# An antibody Fv against a DUF4351 domain-containing protein

The target was a DUF4351 domain-containing protein from Desulfurococcaceae.

Target sequence: MRKLLTEYRLYFDKNGVLNSEGRKLLEEMLRFLIYEHPEYKPLASKTRKEPTLSNVIKLAEVFMSLEEVEELLSQNF

Starting Fv, numbered sequentially along each chain: VH: EVQLLQSGAELVRPGALVKLSCKASGFTSNIKIMHWVKQRPEQGLEWFGWIIPVNGFAIYDPKFQGKASITADTSSNTAYLQLSSLTSEDTAVYYCAGTDNDFIGMEYWGQGTSVTVSS VL: DVLMTQTPLSLPVSLGDQASISCRSSQSLLHPDGINYLEWYLQKPGQSPKLLIYKASNRFSGVPDRFSGSGSGTDFTLKISRVEAEDLGVYYCFQRVQYPTTFGGGTKLEIK

A model of the two together, with the target as the first chain:
Amino acid sequence: MRKLLTEYRLYFDKNGVLNSEGRKLLEEMLRFLIYEHPEYKPLASKTRKEPTLSNVIKLAEVFMSLEEVEELLSQNF
Amino acid sequence: EVQLLQSGAELVRPGALVKLSCKASGFTSNIKIMHWVKQRPEQGLEWFGWIIPVNGFAIYDPKFQGKASITADTSSNTAYLQLSSLTSEDTAVYYCAGTDNDFIGMEYWGQGTSVTVSS
Amino acid sequence: DVLMTQTPLSLPVSLGDQASISCRSSQSLLHPDGINYLEWYLQKPGQSPKLLIYKASNRFSGVPDRFSGSGSGTDFTLKISRVEAEDLGVYYCFQRVQYPTTFGGGTKLEIK
Repeated sequence: MRKLLTEYRLYFDKNGVLNSEGRKLLEEMLRFLIYEHPEYKPLASKTRKEPTLSNVIKLAEVFMSLEEVEELLSQNF
Repeated sequence: EVQLLQSGAELVRPGALVKLSCKASGFTSNIKIMHWVKQRPEQGLEWFGWIIPVNGFAIYDPKFQGKASITADTSSNTAYLQLSSLTSEDTAVYYCAGTDNDFIGMEYWGQGTSVTVSS
Repeated sequence: DVLMTQTPLSLPVSLGDQASISCRSSQSLLHPDGINYLEWYLQKPGQSPKLLIYKASNRFSGVPDRFSGSGSGTDFTLKISRVEAEDLGVYYCFQRVQYPTTFGGGTKLEIK
């Protein structure tokens, strides 16, 4: 999750949708999430179907505080 | 010191579009997030969304998605709130508020911009 | 969405009284990191809001020590040990555990 948010230019296209490399990272993360938290299967399914920054942020809220999400997205590189 | 200076009061007709501005001055490099907050006459505060000026990413309360558009121009240290298809329910004071690099809250507030939609 | 409910709606006091303002959330504001992401803001008459308390109990820079925040999970309290005239206005709680982040309805602190 952290890598997707800090390096968003490498993983999101110009329309704010995950590219192929970003989808690979997403799948790795979802495998661990669903194992520990099967109640998030609907959110995981939606994020796979529509891998937008907004849906990735909703998924990030499961793992991290909004403060962390905001800090990671605010890094200027 | 960081200061947020908002654009002047607006008197507009229903169905119109208005664009409000919020200019940061002082140590503006510290502002990492700019929020927009609505307050209807004699009512409470309502969070609209925020923008990260450095990259232009914005998020919205779903209730205002389609009504509001939040943008920023880093060259002028200015954030914007555009409101479309105005109705009497949009009559309010609109505040911008800044979060600095400690991310603890909305630490800096503009003076507010009054928008009146005549009906 | 997280619903934030403040009580009372209006709190009349005499100067020098203790004031206590309650905020309840429809969901826990206690994050797995052990932090409650609850803020308090004051809007004085004719002014913009100002941050008072962050993370439930931490006073923001310049906020007098007569203000204290407490609580965890779904129930939070802001206390003012000795109300002064400059404390009058509307107090709002605000949650930052999920988007959309939301304010409470406000509590007006006013003179009896």

All structures, and every gain, loss or tie described here, were computed rather than measured.

## The CDR-H2 face

The first mutant carried H:Ile59Leu/H:Asp102Asn (H: and L: mark the binder's heavy and light chains; target residues have no prefix), and it likely ranked above the starting design as a binder. H:Ile59 had only grazed Ile57, whereas leucine settled against both Ser54 and Ile57. In CDR-H3, H:Asp102 had lain at the edge of Glu67, and asparagine made no lasting contact. Better packing or the removal of a like charge could each have helped. Both edits were carried forward into the parent sequence.

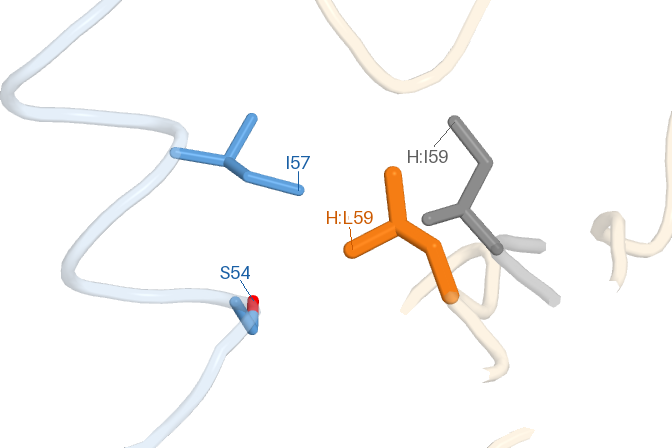
H:Ile59Leu beside Ser54 and Ile57, with the old side chain gray, the new one orange and target residues blue. Throughout, dashed lines are the polar contacts of just the one model drawn; a bond that most other predictions lack is treated as absent in the text.

Our calculations indicated that H:Ile52Thr/H:Ala58Val disfavored complex formation relative to the parent sequence. Threonine still lay against Leu73 and Ser74, while valine lost the alanine's faint contact with Leu53. A smaller, more polar side chain may have covered Leu73 less well, but the contacts gave no clear cause.

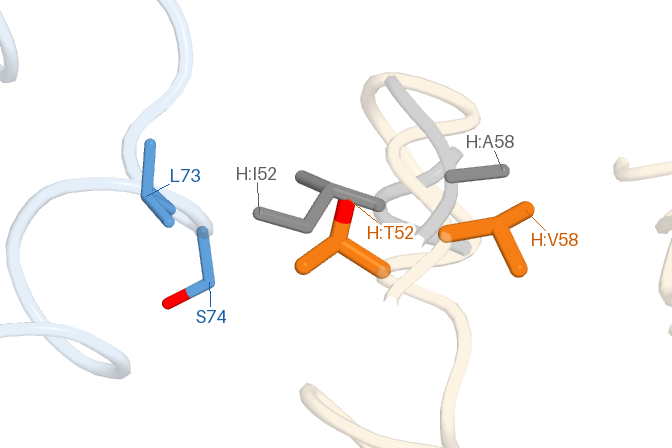
H:Ile52Thr/H:Ala58Val with target Leu73 and Ser74.

## The light-chain loops

The L:His31Gln mutant was predicted to bind about as strongly as the parent sequence. This CDR-L1 histidine had rested on Met64 and Ser65 and hydrogen-bonded to the Ser65 backbone. Glutamine only brushed that target loop, and H:Trp50 lost its packing against Glu70. A new contact between L:Tyr37 and Glu67 may have compensated. Histidine stayed.

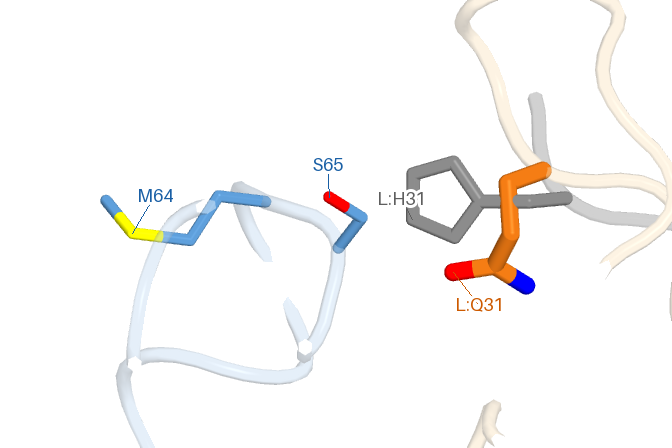
L:His31Gln with target Met64 and Ser65.

With L:Gln98Leu, the binder likely ranked alongside the parent sequence. The CDR-L3 glutamine had skirted Glu61 and Leu66, and leucine leaned more firmly on Glu61. An aliphatic group presumably had little to gain beside a charged residue, and the edit was not kept.

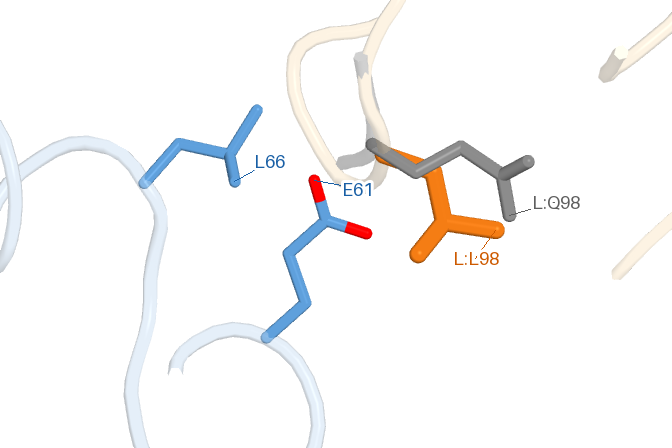
L:Gln98Leu with target Glu61 and Leu66.

By our calculations, L:Arg96Lys was neutral toward complex formation. Arginine had formed a salt bridge with Glu70; lysine, despite having the same charge, lay against Leu66 instead. Either the bridge was worth little or packing by the lysine's methylenes made up for it. The parent sequence retained arginine.

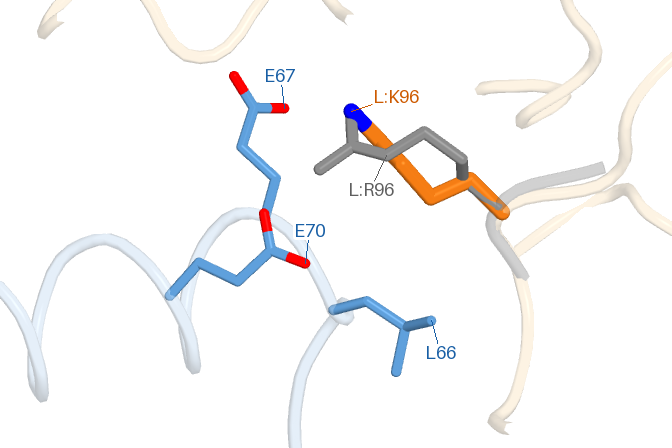
L:Arg96Lys with target Leu66, Glu67 and Glu70.

## CDR-H2 beside Tyr8 and Leu73

The H:Asn55Glu/L:Gln98Phe mutant was expected to bind less strongly than the parent sequence. H:Asn55 had sat against Tyr8 and hydrogen-bonded to the Leu73 backbone. Glutamate traded these for a salt bridge with Arg9, and H:Val54 came away from Ser74. L:Phe98 remained as peripheral as the glutamine. A carboxylate cannot donate a hydrogen bond as an amide can, which may have mattered, though the phenylalanine could have shared the blame.

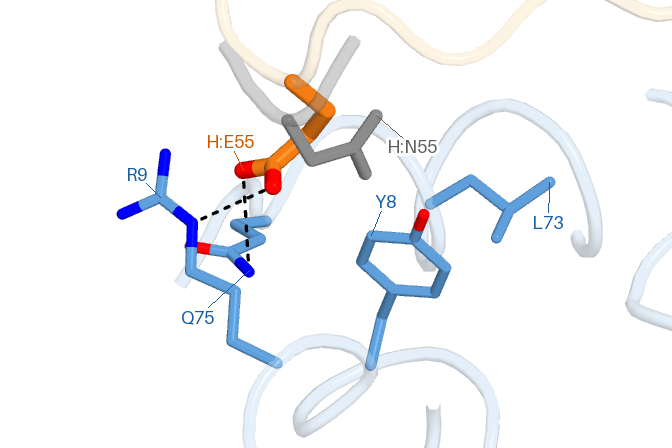
H:Asn55Glu with target Tyr8, Arg9, Leu73 and Gln75.

With H:Phe57Ile, the binder likely outranked the parent sequence. Phenylalanine had spread across Tyr8, Phe12, Gly16 and Leu53, and isoleucine kept only Tyr8. However, H:Asn55 left Tyr8 to lie against Asn76 and bond to its backbone, and L:His31 gained a hydrogen bond to the Met64 backbone. Removing the bulky ring may have let the loops seat better. Isoleucine entered the parent sequence.

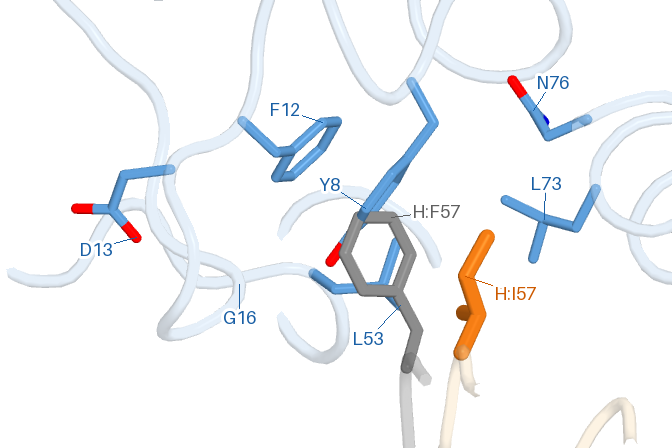
H:Phe57Ile with target residues including Tyr8, Phe12, Gly16 and Leu53.

Our calculations indicated that H:Asn55Tyr/H:Ile57Leu/L:Val97Asp/L:Thr101Val strongly disfavored complex formation. The binder shifted on the target. H:Tyr55 hydrogen-bonded to Arg9 and Gln75 in place of Leu73 and Asn76, and H:Leu57 reached Leu53 as well as Tyr8. L:Asp97 brought a negative charge near Glu61, while L:Val101 stayed at the fringe of Leu66. The unedited L:Tyr99 lost both its contact with Leu66 and its hydrogen bond to Glu70, and H:Trp50 no longer pressed against Glu70. That disruption plausibly explained the drop, but it could not be pinned on any one edit.

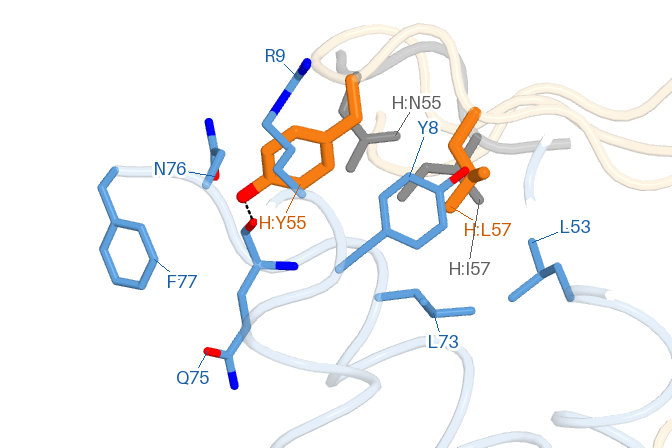
H:Asn55Tyr/H:Ile57Leu with target residues including Tyr8, Arg9, Leu53, Leu73, Gln75 and Asn76.

## From Glu61 to Glu70

The H:Ile33Phe/H:Phe103Trp/L:His31Gln/L:Tyr99Trp mutant was predicted to bind far less strongly than the parent sequence. The enlarged heavy-chain residues kept their partners, Glu70 for H:Phe33 and Glu67, Glu70 and Glu71 for H:Trp103. L:Gln31 lost the bonds to the Met64 and Ser65 backbone. L:Trp99 preserved a backbone hydrogen bond with Glu61 but left Ile57, Leu66 and Glu70 for Ser54 and Lys58. Since L:His31Gln alone had been neutral in an earlier parent, suspicion fell on this indole, which lacks tyrosine's hydroxyl, although the added heavy-chain bulk was not ruled out.

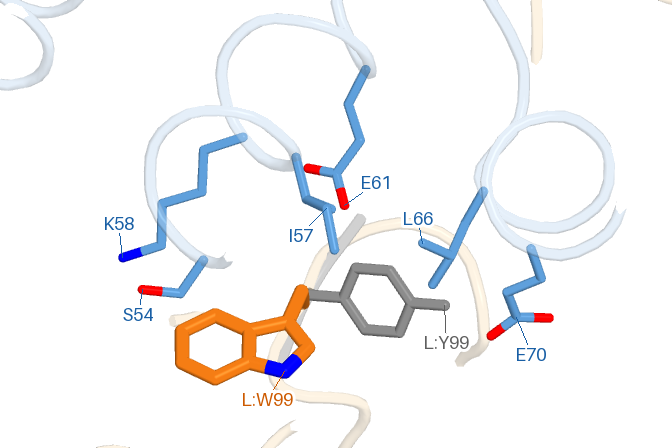
L:Tyr99Trp with target Ser54, Ile57, Lys58, Glu61, Leu66 and Glu70.

With H:Ile57Leu/H:Ala58Thr/L:His31Arg/L:Val97Leu, the binder likely ranked above the parent sequence. H:Leu57 added Leu73 to its contact with Tyr8. L:Arg31 still covered Met64 and Ser65 but bonded to the backbone of Glu61 and Met64, where histidine had used Met64 and Ser65. A long side chain rich in hydrogen-bond donors suits exposed carbonyls. L:Tyr99 also gained a backbone hydrogen bond with Lys58. H:Thr58 made no stable contact and L:Leu97 only skimmed Leu66, so the other two edits looked the likelier contributors, though none was isolated. All four joined the parent sequence.

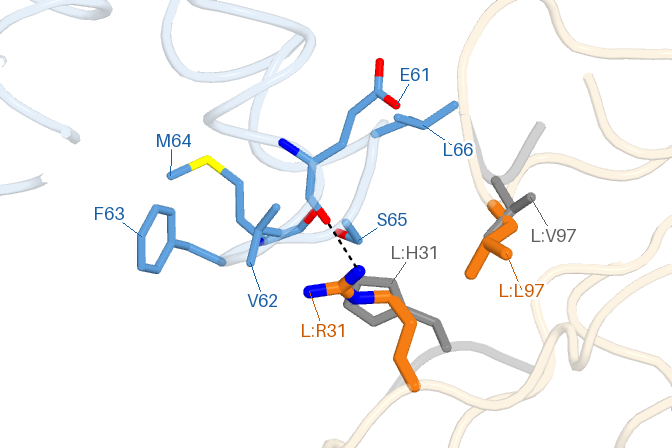
L:His31Arg/L:Val97Leu with the target stretch from Glu61 to Leu66.

In our calculations, H:Ile33Gly/L:Arg31Gln/L:Leu97Ser/L:Tyr99Gly greatly disfavored complex formation. L:Gly99 kept the backbone bonds with Lys58 and Glu61 but had no side chain to offer Ile57, Leu66 or Glu70, and H:Gly33 scarcely reached Glu70. L:Gln31 lost the arginine's hydrogen bonds, L:Ser97 remained marginal, and H:Asn55 let go of Asn76. H:His35 and H:Thr99 formed new bonds to Glu70, evidently too little compensation. Lost packing and the greater flexibility of glycine probably both contributed.

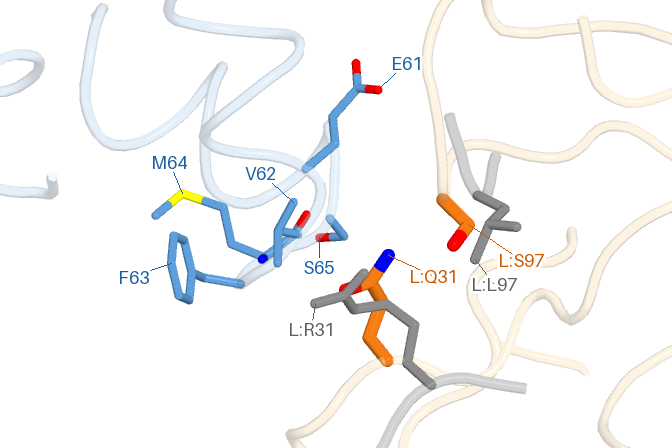
L:Arg31Gln/L:Leu97Ser with the target stretch from Glu61 to Ser65.

## The heavy-chain rim

The H:Asn102Arg mutant was modelled as binding about as strongly as the parent sequence. Neither side chain held a steady contact with the target, so the positive charge apparently went unused despite the glutamates facing CDR-H3. Asparagine stayed.

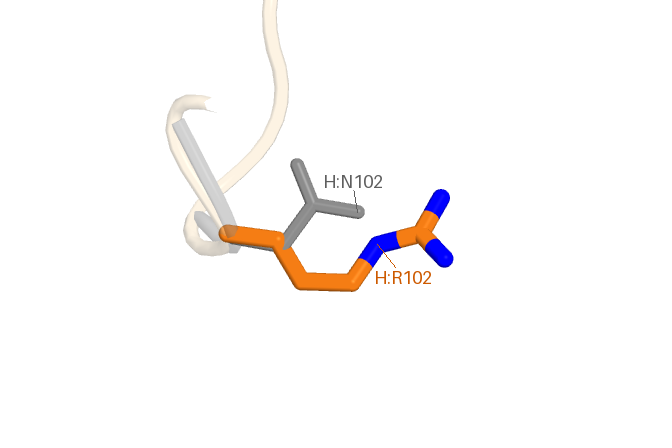
H:Asn102Arg, with no target residue close enough to be drawn.

With H:Leu57Ser, the binder likely ranked level with the parent sequence. Serine kept Tyr8 but lost Leu73; H:Trp50 also lost its hold on Glu70, and H:Asn55 its bond to Asn76. In exchange, H:Val54 met Ser74 and Asn76, and H:Asn55 returned to Tyr8. The loop seemed able to repack around a small residue here. Leucine was retained.

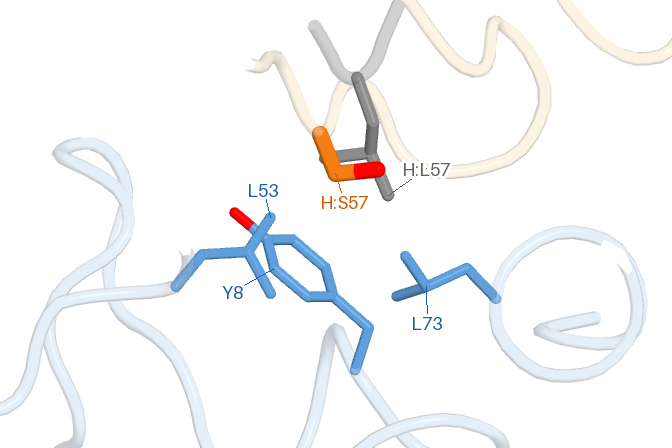
H:Leu57Ser with target Tyr8, Leu53 and Leu73.

## CDR-L1 and CDR-L3 around Glu61

Our calculations indicated that L:Arg31His/L:Tyr99Val sharply disfavored complex formation. Histidine resumed its bonds to the Met64 and Ser65 backbone, giving up Glu61. Valine kept Leu66 and the backbone bond with Glu61 but lost Ile57, Lys58 and the hydrogen bond to Glu70. A new salt bridge from L:Arg96 to Glu67 did not rescue the mutant. Histidine had served in earlier parents, so losing tyrosine was probably the larger cost, although the reversion may have added to it.

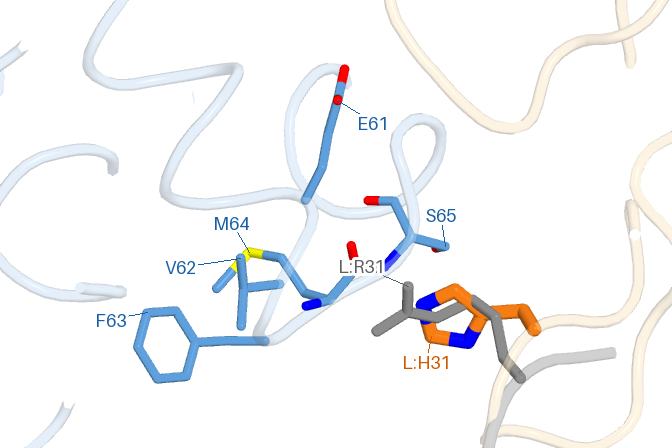
L:Arg31His with the target stretch from Glu61 to Ser65.

The L:Gln98Tyr mutant was predicted to bind less strongly than the parent sequence. The ring rested on Glu61, which glutamine had only brushed, and L:Arg31 gained a bond to the Phe63 backbone. Across the interface, however, H:Trp50 lost Leu73 and H:Asn55 exchanged Asn76 for Tyr8. Leucine had met Glu61 without penalty, so the larger ring may have bought its local contact at the heavy chain's expense.

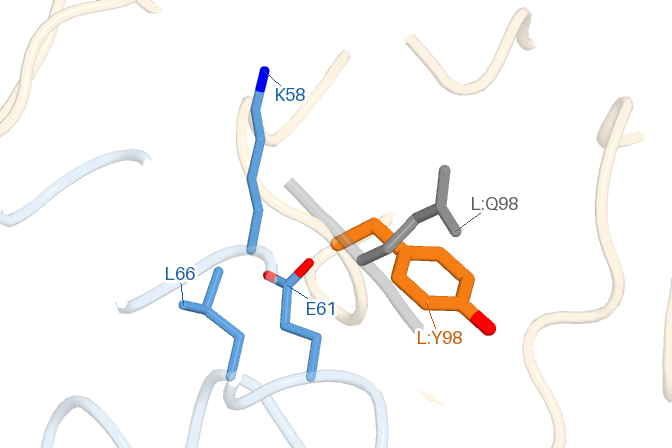
L:Gln98Tyr with target Lys58, Glu61 and Leu66.

## The interface as a whole

The best design carried H:Phe57Leu/H:Ala58Thr/H:Ile59Leu/H:Asp102Asn/L:His31Arg/L:Val97Leu. It was predicted to be a far better binder than the start, with a confidently modelled interface.

Final sequence: VH: EVQLLQSGAELVRPGALVKLSCKASGFTSNIKIMHWVKQRPEQGLEWFGWIIPVNGLTLYDPKFQGKASITADTSSNTAYLQLSSLTSEDTAVYYCAGTDNNFIGMEYWGQGTSVTVSS VL: DVLMTQTPLSLPVSLGDQASISCRSSQSLLRPDGINYLEWYLQKPGQSPKLLIYKASNRFSGVPDRFSGSGSGTDFTLKISRVEAEDLGVYYCFQRLQYPTTFGGGTKLEIK

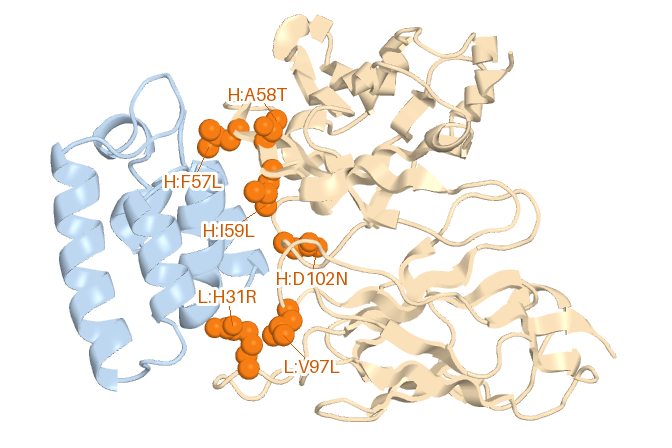
The final complex, with the target pale blue, the binder pale orange and side chains that differ from the start as orange spheres.

Above all, the predictions favored keeping L:Tyr99, with its ring against Ile57 and Leu66 and its hydrogen bond to Glu70. Every large drop involved replacing or dislodging it, though always in mutants with several edits. H:Ile33, H:Trp50, H:Phe103 and L:Arg96 also surrounded Glu70, and L:Lys55 paired with Glu67. The links to Glu70 from H:Trp50 and L:Arg96 could each be lost without a predicted penalty.

On either side, the favored designs offered hydrogen-bond donors to the target backbone, with L:Arg31 at Glu61 and Met64 and H:Asn55 at Leu73 and Asn76. Aliphatic side chains covered the helices, H:Ile52 over Leu73 and Ser74 and H:Leu59 over Ser54 and Ile57. Heavy-chain position 57 did better with something smaller than phenylalanine.

The predictions argued against tyrosine at light-chain position 98 and, less certainly because the edits came in groups, against phenylalanine there or glutamate or tyrosine in place of H:Asn55. Extra charge or contact at the rim brought no predicted benefit on its own.